# Nanobody mutations against a halobacterial macro domain

The target was a macro domain-containing protein from Halobacteria.

Target sequence: MEFTVVRGDIAAQSADALVNAAGTSLRMGSGVAGALRRGGGPELNEAAMAKGPVELGDVAVTDAFDLDADVVIHAAAMPHYGDGQATAESIRDATRNALEAADDRGCESLVVPALGCGVAGFDLEDGARIICETIRTFDPASLREVRFVAYDDDEFDTVSRVATETA

Starting nanobody, numbered sequentially along the chain: QVQLQESGGGLVQPGGSLRLSCAASGSISSFNIMGWYRQAPGKQREQVATIFRNGFLMYADSVKGRFTISRDNAKNTVYLQMNSLKPEDTAVYYCNARARGFGGPGIDSWGQGTQVTVSS

In silico complex, binder last:
């Protein structure tokens, strides 16, 4: 399975599955979720909320609507917006469950953001390490490619270094 | 370009059944996913049922247990068996198929739609 780090907007990515950095309510607010909501259209947020709430670390899968993907995997690495913080365990579980959900559906490509590292307050370097380690130890059935998408240059530099260190 | 044509819609009483068919002009075995969507007047389009190339099935919660998606690759046809129909199921039903090259952009194909009306 190929693992790469890319810089860009997750909503502009083409893949079989895109991972949303979600909270447990699955309401799509800001950050990664906001970008996906804008790219996918209003039906996407409605579909996501209809599947929530979920437990911390769980995922829910919806159609991708106007996004260039087959599905969006909503990975709840953090509590509902404003109610607390992501943990190492919730990031690890959310990452693993997203990989499994894609693999179960026969997805060959998956795009993953920095789960739990936004307003949840989890340290980006530590979170990226957990995500990278989880991806690298995953045993795929169908997945051939995972891209870790970084929003800006600072995130990209941190994630790229961590991805090299966890090799 | 694959063409999709729906059939089997109509008027049915609550509690009744209908079977929708989506015939493709070419092979359906290469699509990543095929599925059924519906749109009622004044509402947003919603996903109803999806079948993945590997046979995995995904349903909207509102139809789970009542609707069944299936496909016949030899006939290049996807079906939606709709049981225990409710007035809330009234909509135009569309067939959709998506193909994607590895790492490349996807291509959507849509049918023209078939009307389903559930009314006393």
């Amino acid at each position: 399975m190929e693992f790469t780090v890319v810089r860009g907007d997750i909503a502009a990515q083409s893949a079989d599955a895109l991972v949303n950095a979600a909270g447990t309510s699955l309401r799509m607010g800001s950050g990664v979720a906001g970008a996906l909501r804008r790219g996918g259209g209003p039906e996407l947020n409605e579909a996501a909320m209809a599947k929530g709430p979920v437990e911390l670390g769980d995922v829910a899968v919806t159609d991708a609507f106007d996004l260039d993907a087959d599905v969006v995997i909503h990975a709840a690495a953090m509590p509902h917006y404003g109610d607390g913080q992501a943990t190492a365990e919730s990031i690890r579980d959310a990452t693993r469950n997203a990989l499994e959900a894609a693999d179960d559906r026969g997805c060959e490509s998956l795009v993953v953001p920095a789960l739990g590292c936004g307003v949840a307050g989890f340290d980006l370097e530590d979170g990226a390490r957990i995500i990278c380690e989880t991806i690298r130890t995953f045993d795929p059935a169908s997945l051939r490619e995972v891209r870790f998408v970084a929003y800006d240059d600072d995130e990209f530099d941190t994630v790229s270094r961590v991805a090299t260190e966890t090799a | 370009q694959v063409q999709l044509q729906e059939s089997g819609g109509g008027l049915v009483q609550p509690g009744g059944s209908l079977r929708l068919s989506c015939a493709a002009s070419g092979s359906i075995s290469s699509f990543n996913i095929m599925g059924w969507y519906r749109q009622a007047p004044g509402k947003q389009r919603e996903q109803v049922a999806t079948i993945f190339r590997n046979g995995f099935l995904m349903y909207a919660d509102s139809v789970k247990g009542r609707f069944t998606i299936s496909r016949d690759n030899a006939k290049n046809t996807v079906y939606l068996q709709m049981n225990s129909l409710k007035p809330e199921d009234t909509a135009v039903y569309y067939c959709n198929a998506r193909a994607r090259g590895f790492g490349g952009p996807g291509i959507d194909s849509w049918g023209q739609g078939t009307q389903v009306t559930v009314s006393s």

All structures here were computed, and every statement about binding is a prediction drawn from a modelled interface, not a measurement.

## CDR3 and the target's acidic loops

The first mutant, R98K/G106K, changed two CDR3 residues. Arg98 had formed a salt bridge with target Asp63 and hydrogen bonds to the backbone of Ala69 and Asp70, while the backbone of Gly106 bonded to target Asp68. The predicted effect was stronger binding, and the mutant became the incumbent, the design to beat. Lys98 kept only the salt bridge, but Lys106 reached the target backbone at Phe65, Leu67 and Ala69. A lysine's ammonium group suits a loop lined with carbonyl oxygens, which may explain the gain, although the mutations were not tested separately. Elsewhere, binder Met58 settled against target Arg105, and binder Asn32 lost a hydrogen bond to target Asp16.

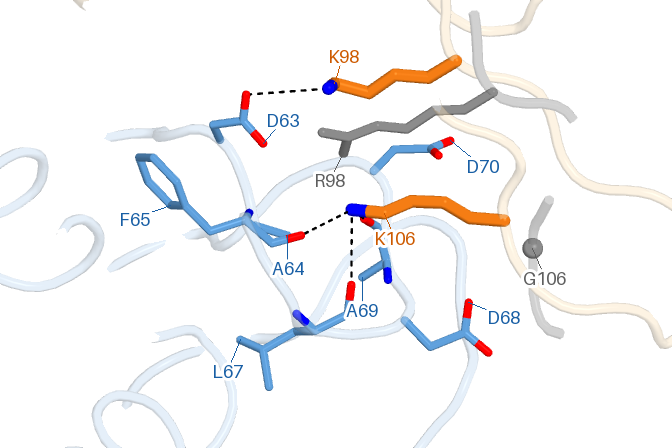
R98K/G106K near target Asp63 and the Phe65 to Asp70 loop, with old side chains in gray, new ones in orange and target residues in blue. In every panel, a dashed line is a polar contact in that particular model; the discussion ignores those that don't recur across predictions.

N54G/R100G removed two side chains. In CDR2, Asn54 had donated a hydrogen bond to the backbone of target Asp104. In CDR3, Arg100 had formed salt bridges with target Asp16, Asp68 and Asp70, along with backbone hydrogen bonds to Ala15 and Asp68. Predicted binding deteriorated sharply, and no reliable complex emerged. Glycine could replace none of these side-chain interactions, and leaving the aspartate cluster without its positive partner was probably costly.

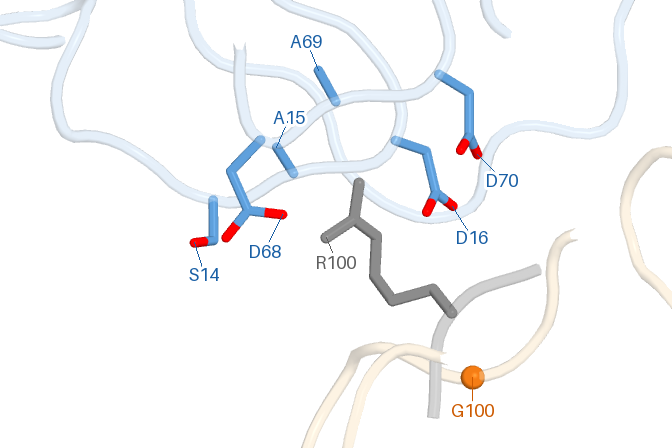
R100G beside target Ala15, Asp16, Asp68 and Asp70.

R100D/K106H altered both Arg100, in the aspartate cluster, and Lys106, the donor to the neighboring loop backbone. The modelled grip on the target loosened greatly, leaving the binder's position uncertain. Aspartate would bring negative charge to an already acidic patch, while histidine is shorter than lysine and mostly neutral. Either change could have been responsible.

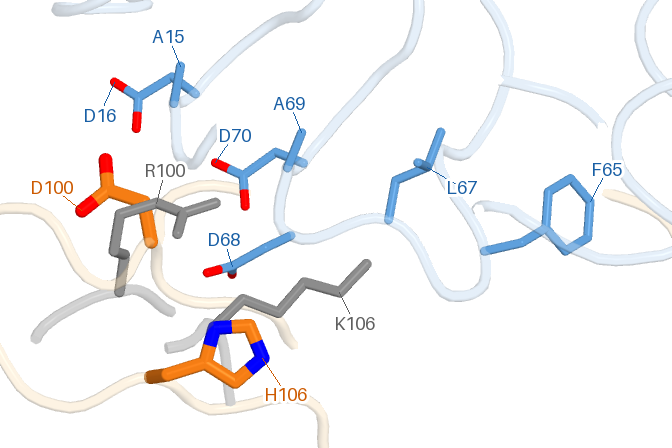
R100D/K106H overlaid on the incumbent's pose, near target Asp16, Phe65, Leu67, Asp68 and Asp70.

N54Y/R100K exchanged the asparagine bonded to target Asp104 for an aromatic residue, and the arginine among the aspartates for another base. In predicted binding this was a long step backward from the incumbent, with no trustworthy arrangement of the chains. Lysine retained the charge but lacked the broad guanidinium group that lets arginine engage several partners at once. Charge alone may therefore have been insufficient, though the bulk of Tyr54 was an equally possible cause.

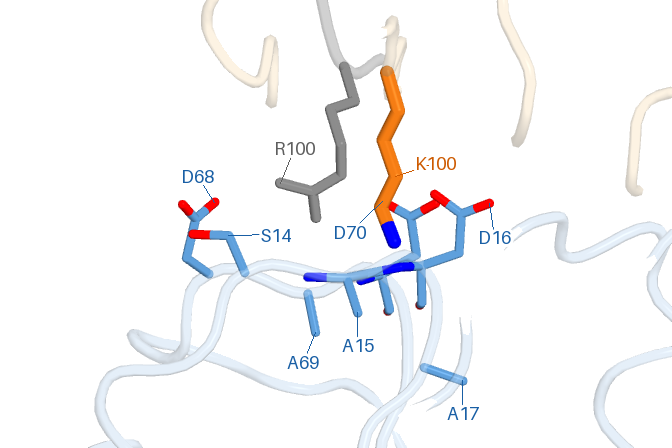
R100K placed on the incumbent's pose, facing target Ala15, Asp16, Asp68 and Asp70.

## CDR2 and the helix ending at target Arg105

F56P/K106Y replaced Phe56, which lay against target Asp104 and Arg105, together with the loop-binding Lys106. Binding was expected to become much weaker, and the model settled on no dependable pose. Proline would remove the aromatic face and constrain the CDR2 backbone, while tyrosine could not reproduce lysine's compact, charged set of hydrogen bond donors.

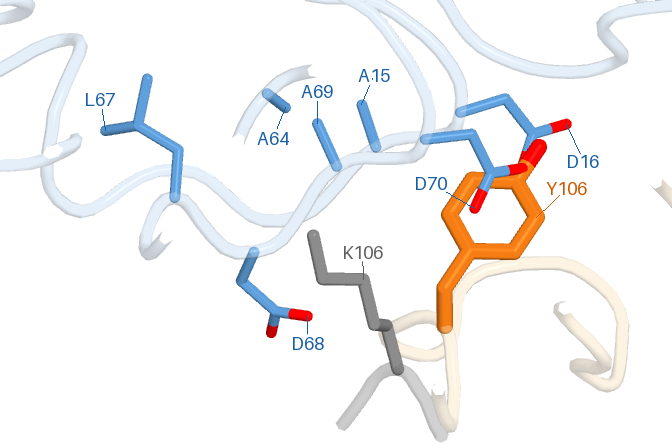
K106Y superimposed on the incumbent's pose, near target Leu67, Asp68, Ala69 and Asp70.

I33L/M58E changed Ile33 in CDR1, which rested on target Asp70, and Met58 in CDR2, which touched target Val61 and Arg105. Computed binding improved, and this mutant became the incumbent. Leu33 preserved the packing on Asp70, while Glu58 formed a salt bridge with Arg105. Binder Lys98 also gained packing on target Asp70, and binder Arg100 on target Ser14. The new ion pair was the most evident explanation: although much of this surface was acidic, Arg105 offered a local partner for a carboxylate.

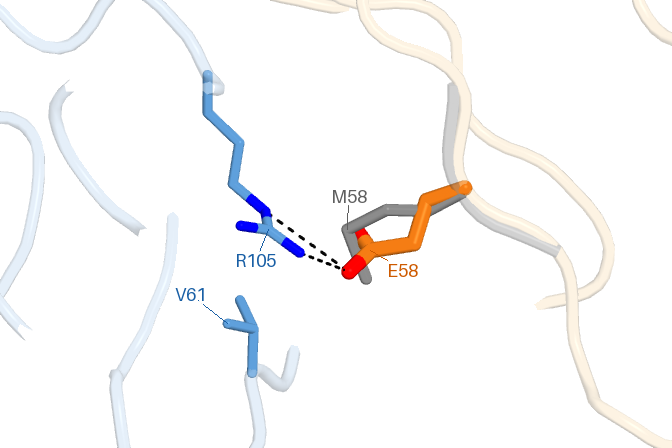
M58E beside target Val61 and Arg105.

N54E/F56Q introduced polar replacements for Asn54, the donor to the target Asp104 backbone, and Phe56, which covered Asp104 and Arg105. The mutant's predicted hold slackened severely, and it could not be placed reliably. Glutamate cannot normally donate a side-chain hydrogen bond and might be repelled by target Asp103 and Asp104. Glutamine offered no ring to lay against the arginine.

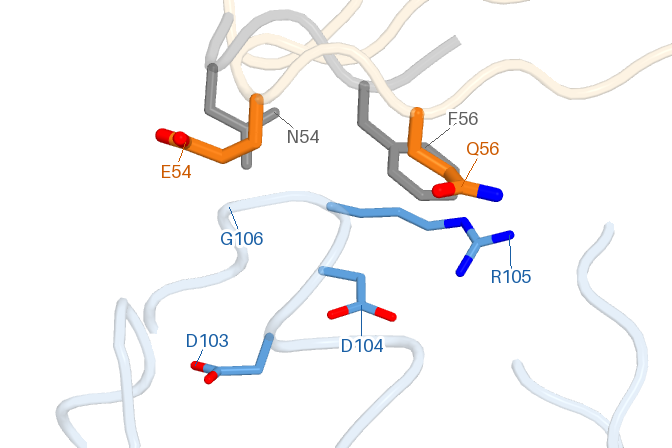
N54E/F56Q near target Asp103, Asp104, Arg105 and Gly106.

N54D/F56N put shorter side chains at the same two contacts with the helix end. This too was predicted to fall far behind the incumbent, again without a credible complex. Aspartate has nearly the shape of asparagine, so the result was consistent with a need for a neutral donor at position 54. The simultaneous loss of the Phe56 ring, however, could have sufficed.

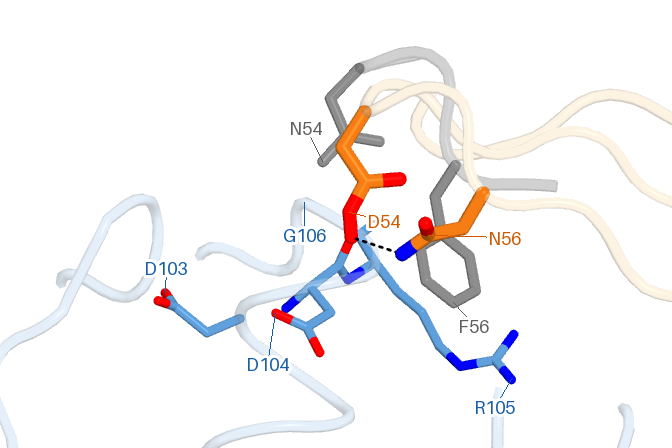
N54D/F56N near target Asp103, Asp104, Arg105 and Gly106.

F52L/R100Y changed Phe52, which packed against target Val71 and Arg105, and Arg100, now salt-bridged to target Asp16 and Asp68. The computed effect was far weaker binding, and no well-defined pose was found. Leucine stayed hydrophobic but gave up the flat aromatic surface, and tyrosine supplied bulk without the positive charge that the aspartates apparently favored.

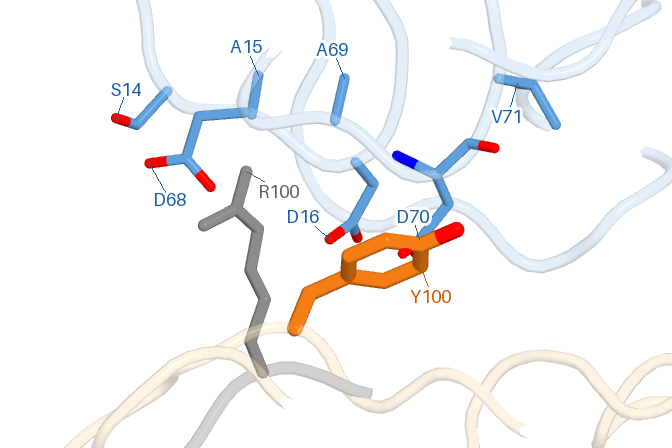
R100Y laid onto the incumbent's pose, near target Ser14, Ala15, Asp16, Asp68 and Asp70.

## The CDR3 flanks and the binder's aromatic pair

A99Y/D108S altered two peripheral CDR3 residues. Ala99 had only grazed target Asp70, and Asp108 had no persistent contact with the target. Predicted binding improved, and the mutant took over as the incumbent. Neither new side chain touched the target consistently. Binder Asn32 gained packing on target Asp70 and binder Asn54 on target Gly106, while Arg100 lost its packing on target Ser14 and Ala15. These contacts did not clearly explain the gain. Tyr99 may have supported the loop's shape, or removing Asp108 may have eased repulsion from the acidic target.

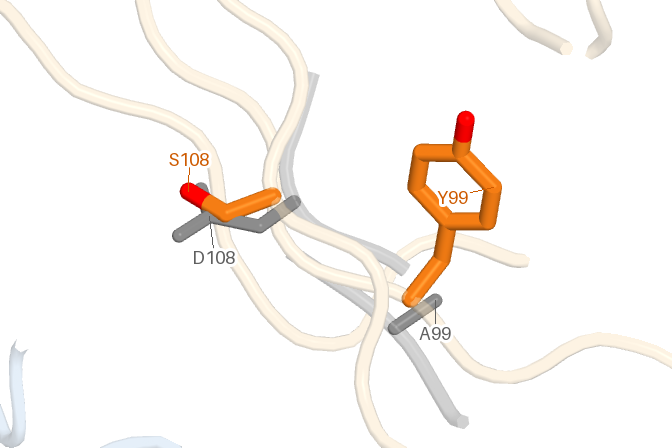
A99Y/D108S in close-up, with no target residue near enough to be drawn.

F52S/F56D replaced both CDR2 phenylalanines, which between them covered target Val71, Asp104 and Arg105. The computed grip loosened drastically, and the binder had no convincing placement. Small polar side chains would leave this packing surface uncovered. Asp56 might in principle have paired with Arg105, but it would also have sat beside the negative Asp104.

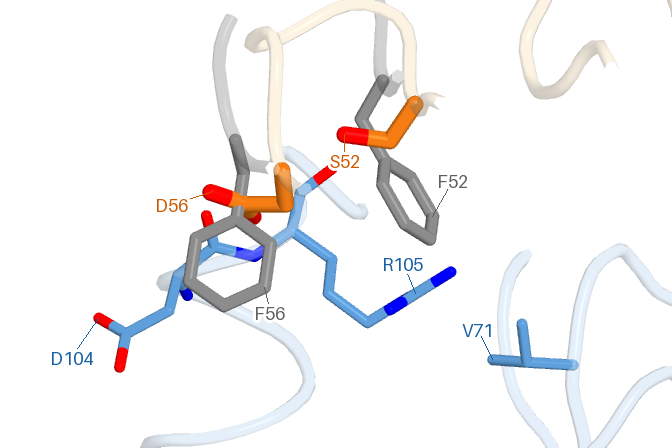
F52S/F56D near target Val71, Asp104 and Arg105.

## CDR1 and the contacts around target Asp70

L33Q/F56V changed Leu33, which packed on target Asp70, and Phe56, the ring over Asp104 and Arg105. In terms of predicted binding, it was a large step back from the incumbent. A pose was still obtained, but Gln33 only brushed Asp70 and Val71, and Val56 scarcely reached Asp104. Binder Phe52 lost its packing on target Val71, Gln44 lost its contact with target Glu46, and Arg100 lost its hydrogen bond to the target Asp68 backbone. Poorer packing at the mutated sites seemed to have spread across the interface, suggesting that a small hydrophobic residue could not stand in for the ring.

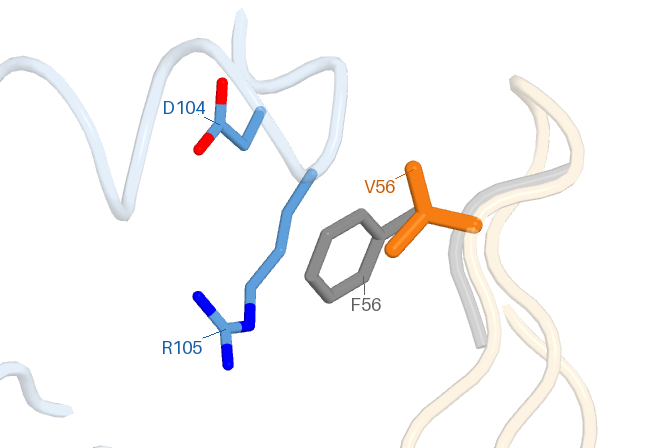
F56V beside target Asp104 and Arg105.

N32T/K98R shortened the reach of Asn32 and restored the original arginine at position 98. Asn32 had both hydrogen-bonded to and packed on target Asp70, while Lys98 paired with Asp63 and also leaned on Asp70. Binding was expected to weaken. Thr32 kept the hydrogen bond and Arg98 kept the salt bridge, but both lost their packing on Asp70. A close fit around that aspartate thus appeared to matter in addition to the polar bonds.

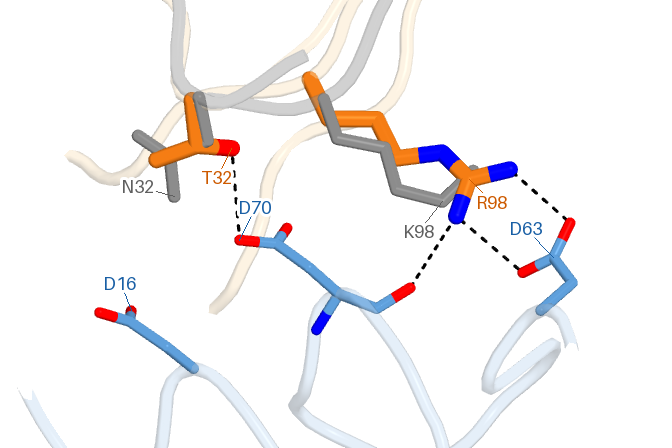
N32T/K98R near target Asp16, Asp63 and Asp70.

L33G/K98E changed two residues that rested on target Asp70, one of them also the partner of Asp63. Modelled binding deteriorated greatly, and no reliable complex remained. Glycine removed a packing side chain, while glutamate would turn the attraction to Asp63 into repulsion.

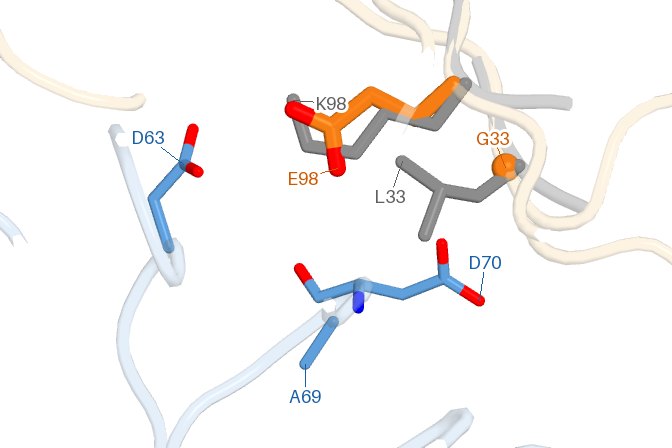
L33G/K98E overlaid on the incumbent's pose, near target Asp63, Ala69 and Asp70.

F31L/E58M combined a change at Phe31, which had no lasting target contact, with reversal of the glutamate paired with target Arg105. The predicted grip loosened. Leu31 likewise made no steady contact, and Met58 packed on target Val61 without replacing the salt bridge. This supported the value of Glu58, although an indirect effect of F31L could not be excluded.

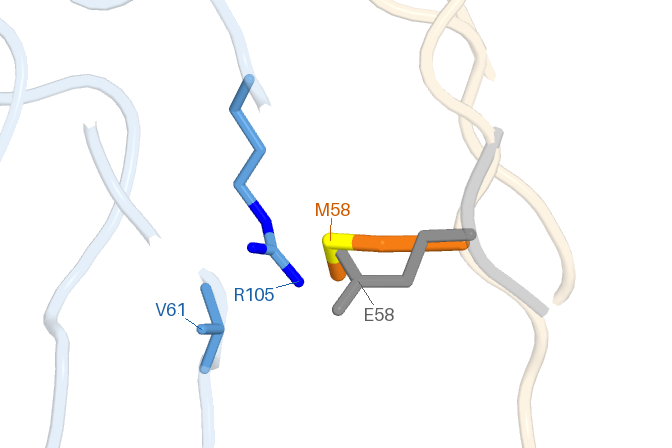
E58M beside target Val61 and Arg105.

## What the target favors

The best design was the incumbent established by A99Y/D108S. It carried I33L/M58E/R98K/A99Y/G106K/D108S, had a confidently modelled interface, and was predicted to bind far better than the starting nanobody.

Final sequence: QVQLQESGGGLVQPGGSLRLSCAASGSISSFNLMGWYRQAPGKQREQVATIFRNGFLEYADSVKGRFTISRDNAKNTVYLQMNSLKPEDTAVYYCNAKYRGFGGPKISSWGQGTQVTVSS

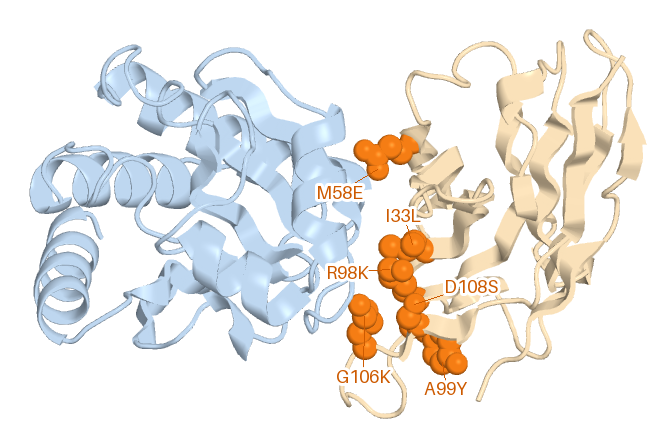
The final complex, with the target in pale blue, the binder in pale orange and side chains that differ from the start as orange spheres.

The predictions favored positive CDR3 side chains against the target's acidic surface: Lys98 at Asp63, Arg100 at Asp68 and the Ser14–Ala15 loop, and Lys106 at the backbone of Phe65, Leu67 and Ala69. Around target Asp70 they favored close packing from Asn32 and an aliphatic residue such as Leu33. At the helix end they favored aromatic Phe52 and Phe56 against target Val71, Asp104 and Arg105, a neutral donor such as Asn54 for the Asp104 backbone, and Glu58 opposite Arg105. In the framework, Tyr37 bonded to target Asp63 and Gln44 packed on target Glu43 and Glu46, but neither was varied. Tyr99 and Ser108 were favored as a pair despite making no steady contact.

Because mutations came in pairs, these single-position preferences remained inferences. On that basis, the predictions argued against replacing Arg100, even with lysine, against giving up Lys106, Asn54 or either CDR2 ring, and against placing acids at binder positions 54, 56, 98 or 100, where they would face the target's own carboxylates.